Engineer: A helix glutamate sits beside a hydrophobic patch on our target, an antibiotic biosynthesis monooxygenase domain protein from Cyanobacteriota.

The target is: MVNTKIRVLARVVAHPGKEEKLKALLLEIVEATRKEPGCITYELLQSPAIPTEFAFVAEWESEQAWRVHLDSAHIQQAFLEGEELFASPPDIRHYVLLA

The starting nanobody is: EVQLVESGGGVVQPGGSLRLSCAASGFSFGFYAMYWYRQAAGIERELIASIYPSGATQYVDSVKGRFTISRDNSENTMYLQMNSLRAEDTGLYYCAKDSKYIWVGSIIKNPEVDVWGQGTLVTVSS

Computed backbone of the complex, before any changes:
Amino acid sequence: MVNTKIRVLARVVAHPGKEEKLKALLLEIVEATRKEPGCITYELLQSPAIPTEFAFVAEWESEQAWRVHLDSAHIQQAFLEGEELFASPPDIRHYVLLA
Amino acid sequence: EVQLVESGGGVVQPGGSLRLSCAASGFSFGFYAMYWYRQAAGIERELIASIYPSGATQYVDSVKGRFTISRDNSENTMYLQMNSLRAEDTGLYYCAKDSKYIWVGSIIKNPEVDVWGQGTLVTVSS
């Protein structure tokens, strides 16, 4: 039986003018998420060409650990606080590494 | 103060059509998955159709091809277009809101509903 690590890519876009508030919220998410069981890496990126666009790049020990993260109080609260900041619902997808 | 109000129910002959509406208020409508449930007399509520923030939809087999769920986020309203109605479609129809934020790539099999509408009655009889 193989324990499969996963990679997560998420795209989060701020309304114009909300970039700094969204960045602050997303940085708090990073700090809390890195302490969670099963989180291997968790990075936040911002596009230099499109400053409203942010991305998370993460690796988790398992899909289960990642799903517990998504359902956690701190993530659900962050999405609620971020609803006025997001231009669209965050696009969160997971993958297995092929190469 | 989250509210869901259904309308559009009524009496219709077999083979007829109805369009149900669910007016939503008090939350960021476009960020949540929304559902239609149906309850026939003496039976538990049954999930029949789902619509997600992505626009993706799902249906139970008994309504697939006959019912269409849609949403208009600018009007905070969800719809159920019901065509080719049958006697077994008779019941109370409820709109429902998922309790949690649902990300774009997710499909929920067993929703955890936190808010229900009051229901609108659909009667299909000759």

How do they meet?

Analyst: Numbering each chain sequentially, nanobody Ser28 and Tyr32 in CDR1 hydrogen-bond to that glutamate, Glu83, while CDR3 covers target Trp66, Leu70, Phe79 and Ile92. All structures and binding effects here are computed and would need experimental confirmation.

Engineer: Nanobody Val104 rests on target Pro89 and Asp91, and Gly105 grazes Ile92. Would valine 104 to leucine with glycine 105 to alanine raise or lower binding?

Analyst: Lower it, the prediction says. No reliable pose emerges, so contacts cannot explain why. The start remains the current lead.

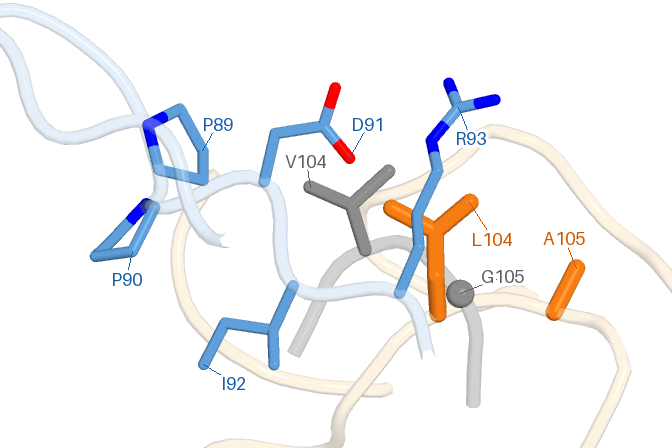
Valine 104 to leucine and glycine 105 to alanine near target Pro89, Asp91 and Ile92, with old side chains gray, new orange and target blue. Dashes in these pictures mark polar contacts in a single prediction; the discussion ignores those that don't recur across predictions.

Engineer: Lys100 touches target Gln76, while Tyr101 hydrogen-bonds to Gln76 and Pro90 and lies against Phe79. Any penalty from lysine 100 to threonine, tyrosine 101 to arginine and glycine 105 to alanine?

Analyst: Yes, a large predicted penalty, with an uncertain pose. Losing aromatic packing may contribute.

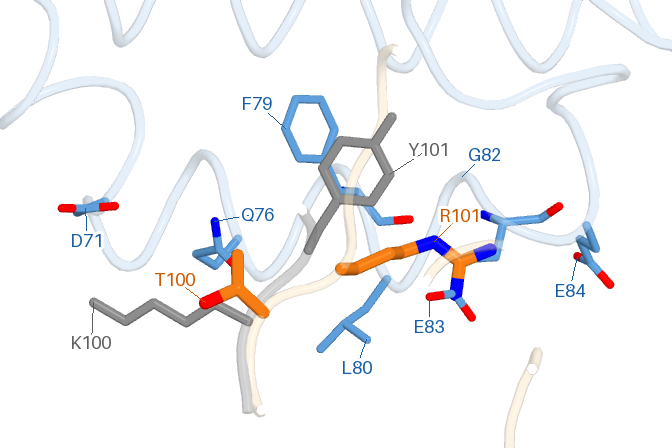
Tyrosine 101 to arginine and lysine 100 to threonine, overlaid on the earlier pose near target Gln76 and Phe79.

Engineer: Trp103 contacts target Trp66, Leu70 and Ile92. Is tryptophan 103 to isoleucine, with tyrosine 32 to lysine and tyrosine 101 to tryptophan, likely to hurt?

Analyst: Yes, modelled binding suffers badly, and the nanobody has no clear placement. Three contacting rings change together, so none can be singled out.

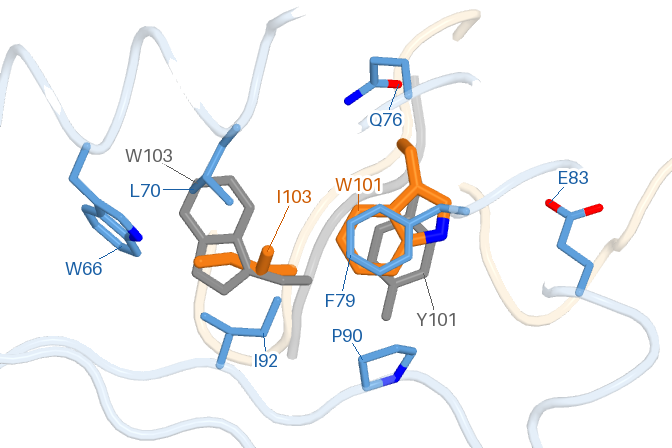
Tyrosine 101 to tryptophan and tryptophan 103 to isoleucine near target Trp66, Phe79 and Ile92.

Engineer: Phe31 sits against target Glu83, Phe86, Ser88 and Pro89. Does phenylalanine 31 to leucine with lysine 100 to glutamate compromise recognition?

Analyst: No, predicted recognition is about the same, but the pose differs. Leu31 meets target Leu70 and Phe79, and Glu100 forms a salt bridge with Arg67, perhaps replacing what is lost. The current lead stays.

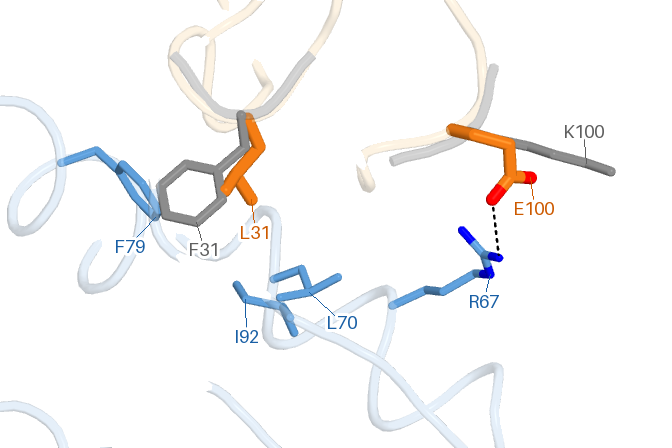
Phenylalanine 31 to leucine and lysine 100 to glutamate near target Arg67, Leu70 and Phe79, with the old binder overlaid on the new pose.

Engineer: Gly30 only brushes target Pro89. Does glycine 30 to tyrosine with phenylalanine 31 to tyrosine make a stronger partner?

Analyst: No, a much weaker one is predicted, without a dependable pose. The added ring or hydroxyl may crowd the target's loop.

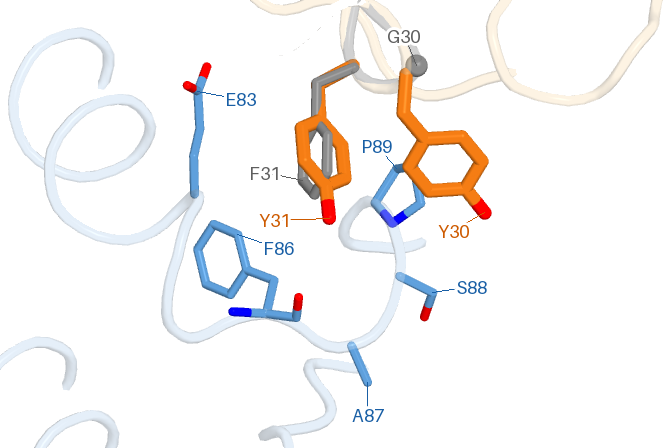
Glycine 30 to tyrosine and phenylalanine 31 to tyrosine, overlaid on the earlier pose near target Phe86 and Pro89.

Engineer: Pro53 also touches target Pro89. Would proline 53 to alanine, tyrosine 32 to phenylalanine and lysine 100 to valine raise or lower binding?

Analyst: Lower it sharply, in the prediction, leaving the pose unresolved. Phe32 lacks the hydroxyl that bonds to target Glu83, which is one possible cause.

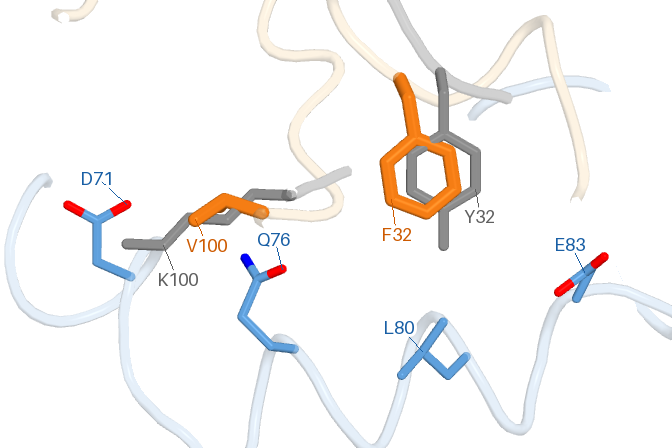
Lysine 100 to valine and tyrosine 32 to phenylalanine near target Gln76 and Glu83.

Engineer: Any penalty from glycine 30 to leucine and glycine 105 to proline, where the glycines scarcely reach target Pro89 and Ile92?

Analyst: None; it's a large predicted bonus, and this becomes the current lead. Leu30 packs against target Pro89, and the Pro105 backbone hydrogen-bonds to Arg67. The pose shifts: Tyr101 leaves target Pro90, gains packing against Gln76 and Leu80, and bonds to Glu83, while Trp103 loses Leu70 and its bond to Ile92. Replacing flexible glycines may also steady the loops, though neither mutation is isolated.

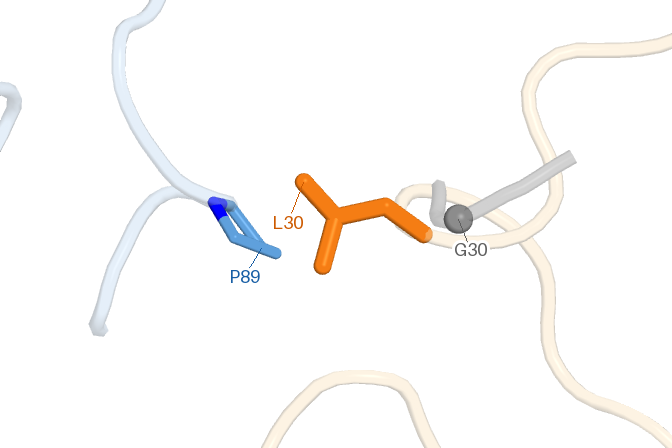
Glycine 30 to leucine beside target Pro89.

Engineer: Now Ser28 and Tyr101 both bond to target Glu83, and Ile107 touches Arg67. Are serine 28 to arginine, tyrosine 101 to phenylalanine and isoleucine 107 to proline likely to hurt?

Analyst: Yes, computed binding falls. Arg28 bonds to the backbone of target Glu83 and Phe86, and Pro107 keeps Arg67. Phe101 retains Phe79 but loses Leu80 and the Glu83 bond, suggesting the hydroxyl matters.

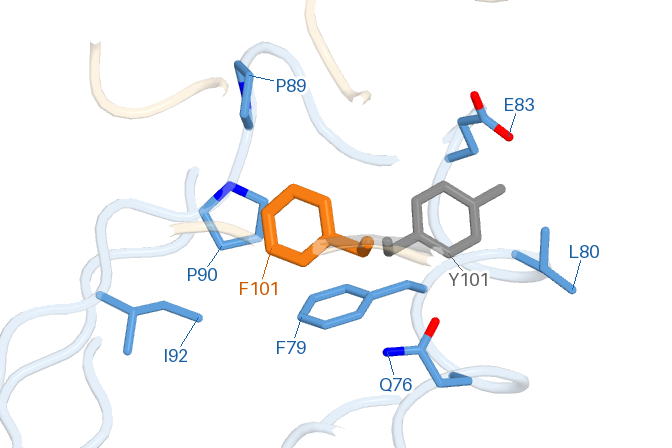
Tyrosine 101 to phenylalanine near target Phe79, Leu80 and Glu83.

Engineer: Val104 now lies against target Trp66 and Ile92. Does valine 104 to leucine, with phenylalanine 31 to glycine and tyrosine 101 to isoleucine, compromise recognition?

Analyst: Yes, severely, by prediction, and no pose is trustworthy. Removing two rings probably strips away much of the packing around target Glu83.

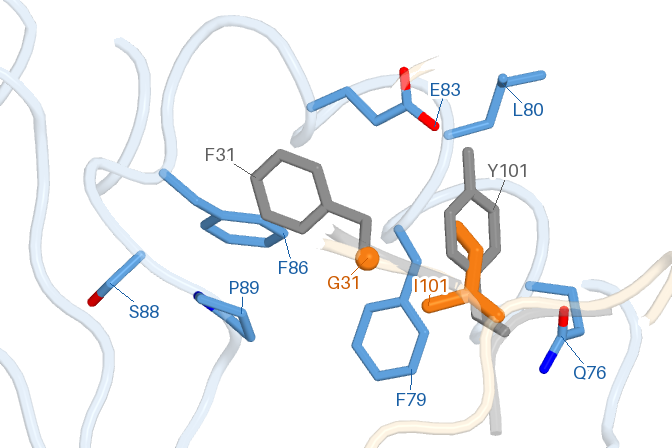
Tyrosine 101 to isoleucine and phenylalanine 31 to glycine, overlaid on the earlier pose near target Phe79, Glu83 and Phe86.

Engineer: Leu30 touches target Pro89, Trp103 covers Phe79, Pro89, Pro90 and Ile92, and nanobody Asp98 makes no lasting contact. Do leucine 30 to lysine, aspartate 98 to alanine and tryptophan 103 to phenylalanine make a stronger partner?

Analyst: Yes, a stronger one is predicted, and it becomes the current lead. Lys30 bonds to the backbone of target Ala87, Phe103 keeps the tryptophan's partners, and Val104 gains Leu70. The smaller ring may fit more comfortably, although Ala98, still without steady contact, could help indirectly.

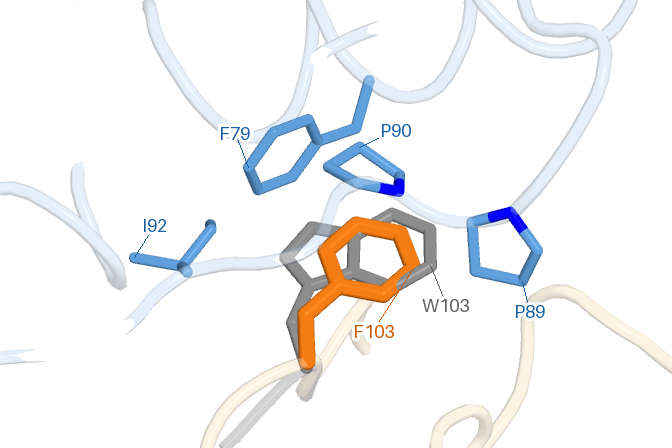
Tryptophan 103 to phenylalanine among target Phe79, Pro89, Pro90 and Ile92.

Engineer: Here Lys100 touches target Gln76 and forms a salt bridge with Asp71. Would lysine 100 to threonine with tyrosine 101 to tryptophan raise or lower binding?

Analyst: It is expected to lower it greatly, with no settled pose. Threonine cannot pair charges, and tryptophan may fit poorly against the target's helix.

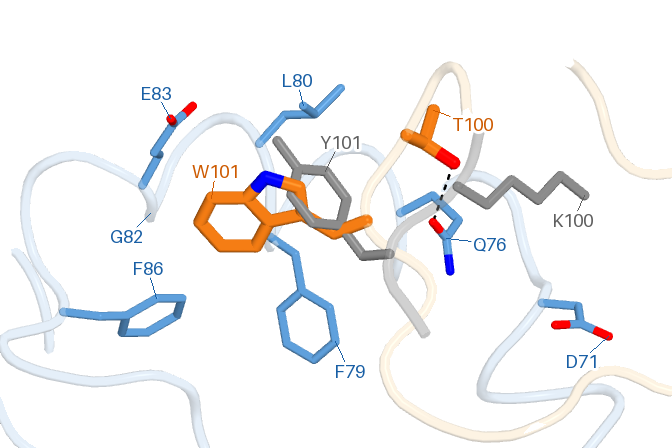
Tyrosine 101 to tryptophan and lysine 100 to threonine near target Asp71, Gln76 and Glu83.

Engineer: Phe31 contacts target Glu83, Phe86 and Pro89, and Val104 contacts Trp66, Leu70 and Ile92. Any penalty from phenylalanine 31 to leucine with valine 104 to tryptophan?

Analyst: Yes, a heavy computed penalty, and the placement is unclear. Tryptophan may overfill the valine's space, and leucine may cover less than the ring does.

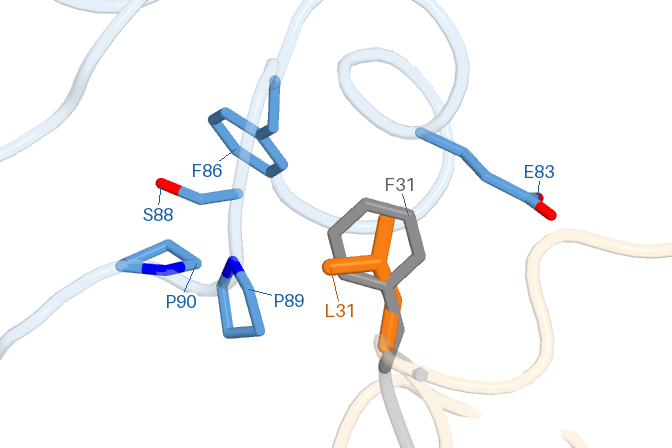
Phenylalanine 31 to leucine near target Glu83, Phe86 and Pro89.

Engineer: Returning to the pair facing target Asp71 and Glu83, are lysine 100 to serine and tyrosine 101 to lysine likely to hurt?

Analyst: Yes, predicted binding drops steeply, without a credible pose. Moving the positive charge along one position apparently cannot replace the original salt bridge and ring.

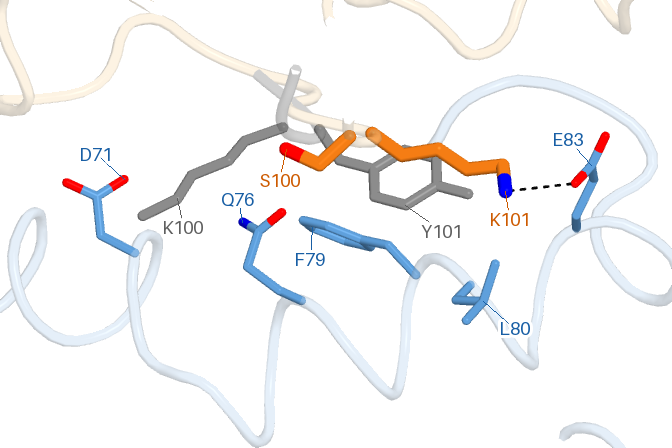
Tyrosine 101 to lysine and lysine 100 to serine near target Asp71, Phe79 and Glu83.

Engineer: Ser28 and Tyr32 still bond to target Glu83. Does serine 28 to threonine with tyrosine 32 to arginine compromise recognition?

Analyst: No, modelled recognition is essentially unaffected, and the current lead stays. Thr28 keeps the bond, while Arg32 hardly reaches Glu83. Lys30 loses target Ala87 and Phe103 loses Ile92, but Phe31 gains Ser88. The Tyr32 bond seems dispensable here.

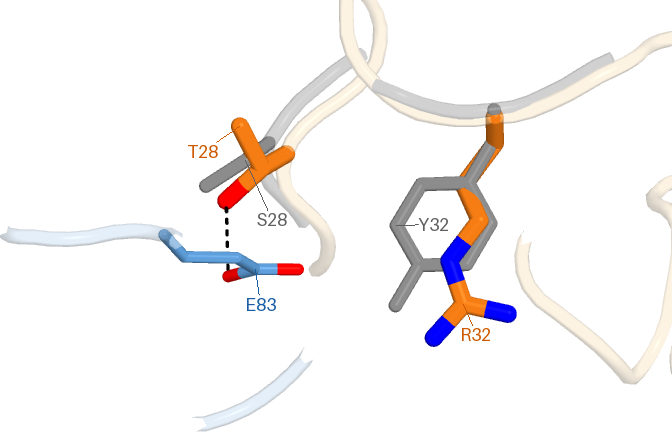
Serine 28 to threonine and tyrosine 32 to arginine beside target Glu83.

Engineer: Phe31 and Phe103 share target Pro89, and Ser106 skims Arg67. Do phenylalanine 31 to lysine, phenylalanine 103 to tryptophan and serine 106 to tryptophan make a stronger partner?

Analyst: No, a far weaker one is predicted, with the pose in doubt. Earlier leads accommodate Trp103, so suspicion falls more on the other mutations.

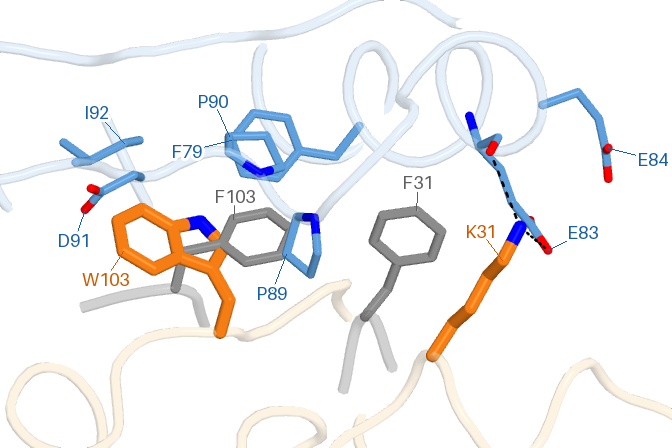
Phenylalanine 103 to tryptophan and phenylalanine 31 to lysine near target Phe79, Glu83 and Pro89.

Engineer: Tyr101 lies along target Gln76, Phe79, Leu80 and Glu83, while nanobody Ile107 now lacks a steady partner. Would tyrosine 101 to arginine with isoleucine 107 to leucine raise or lower binding?

Analyst: Lower it substantially, by prediction. Yet Arg101 keeps the backbone bond to target Gln76, packs against Phe79 and Leu80, and forms a salt bridge with Glu83, while Leu107 reaches Arg67. These contacts don't explain the loss; perhaps a flexible chain substitutes poorly for a rigid ring.

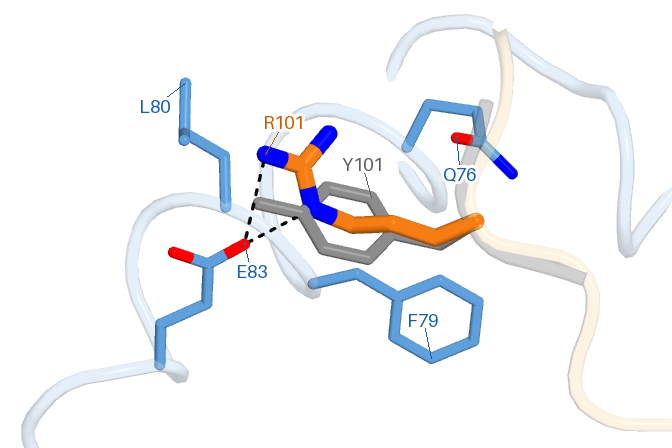
Tyrosine 101 to arginine near target Gln76, Phe79, Leu80 and Glu83.

Engineer: Which design comes out best overall?

Analyst: The one carrying Lys30, Ala98, Phe103 and Pro105. It is predicted to bind far better than the start, with a confidently modelled interface.

Its sequence is: EVQLVESGGGVVQPGGSLRLSCAASGFSFKFYAMYWYRQAAGIERELIASIYPSGATQYVDSVKGRFTISRDNSENTMYLQMNSLRAEDTGLYYCAKASKYIFVPSIIKNPEVDVWGQGTLVTVSS

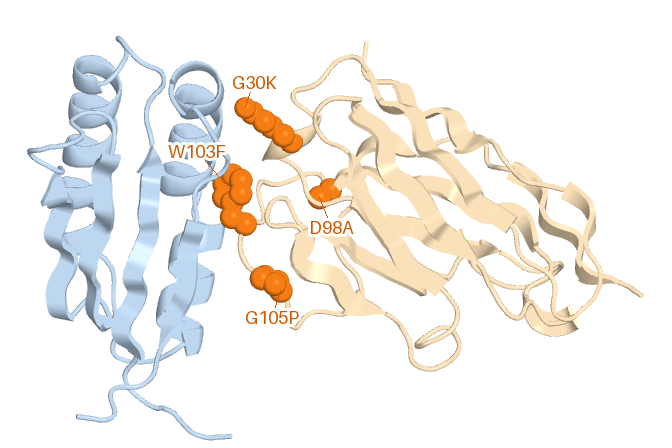
The whole final complex, target pale blue and nanobody pale orange, with side chains that differ from the start as orange spheres.

Engineer: So what does this target want from a binder?

Analyst: The predictions favor a hydrophobic center edged with polar bonds. In CDR3, that means Tyr101, offering a ring to target Phe79 and Leu80 and a hydroxyl to Glu83; an aromatic residue at 103 over target Pro89 and Pro90; and compact Val104 against target Trp66, Leu70 and Ile92. Beside them, Lys100 pairs with target Asp71, and the Pro105 backbone bonds to Arg67.

In CDR1, they favor Phe31 against target Phe86 and Pro89, a small hydroxyl at 28 for Glu83, and leucine or lysine at 30 to reach the target's loop.

They disfavor replacing Tyr101, enlarging Val104, or giving up Phe31 and Lys100, whose replacement breaks even only in a different pose. Because every design combines mutations, these preferences for individual positions remain inferences.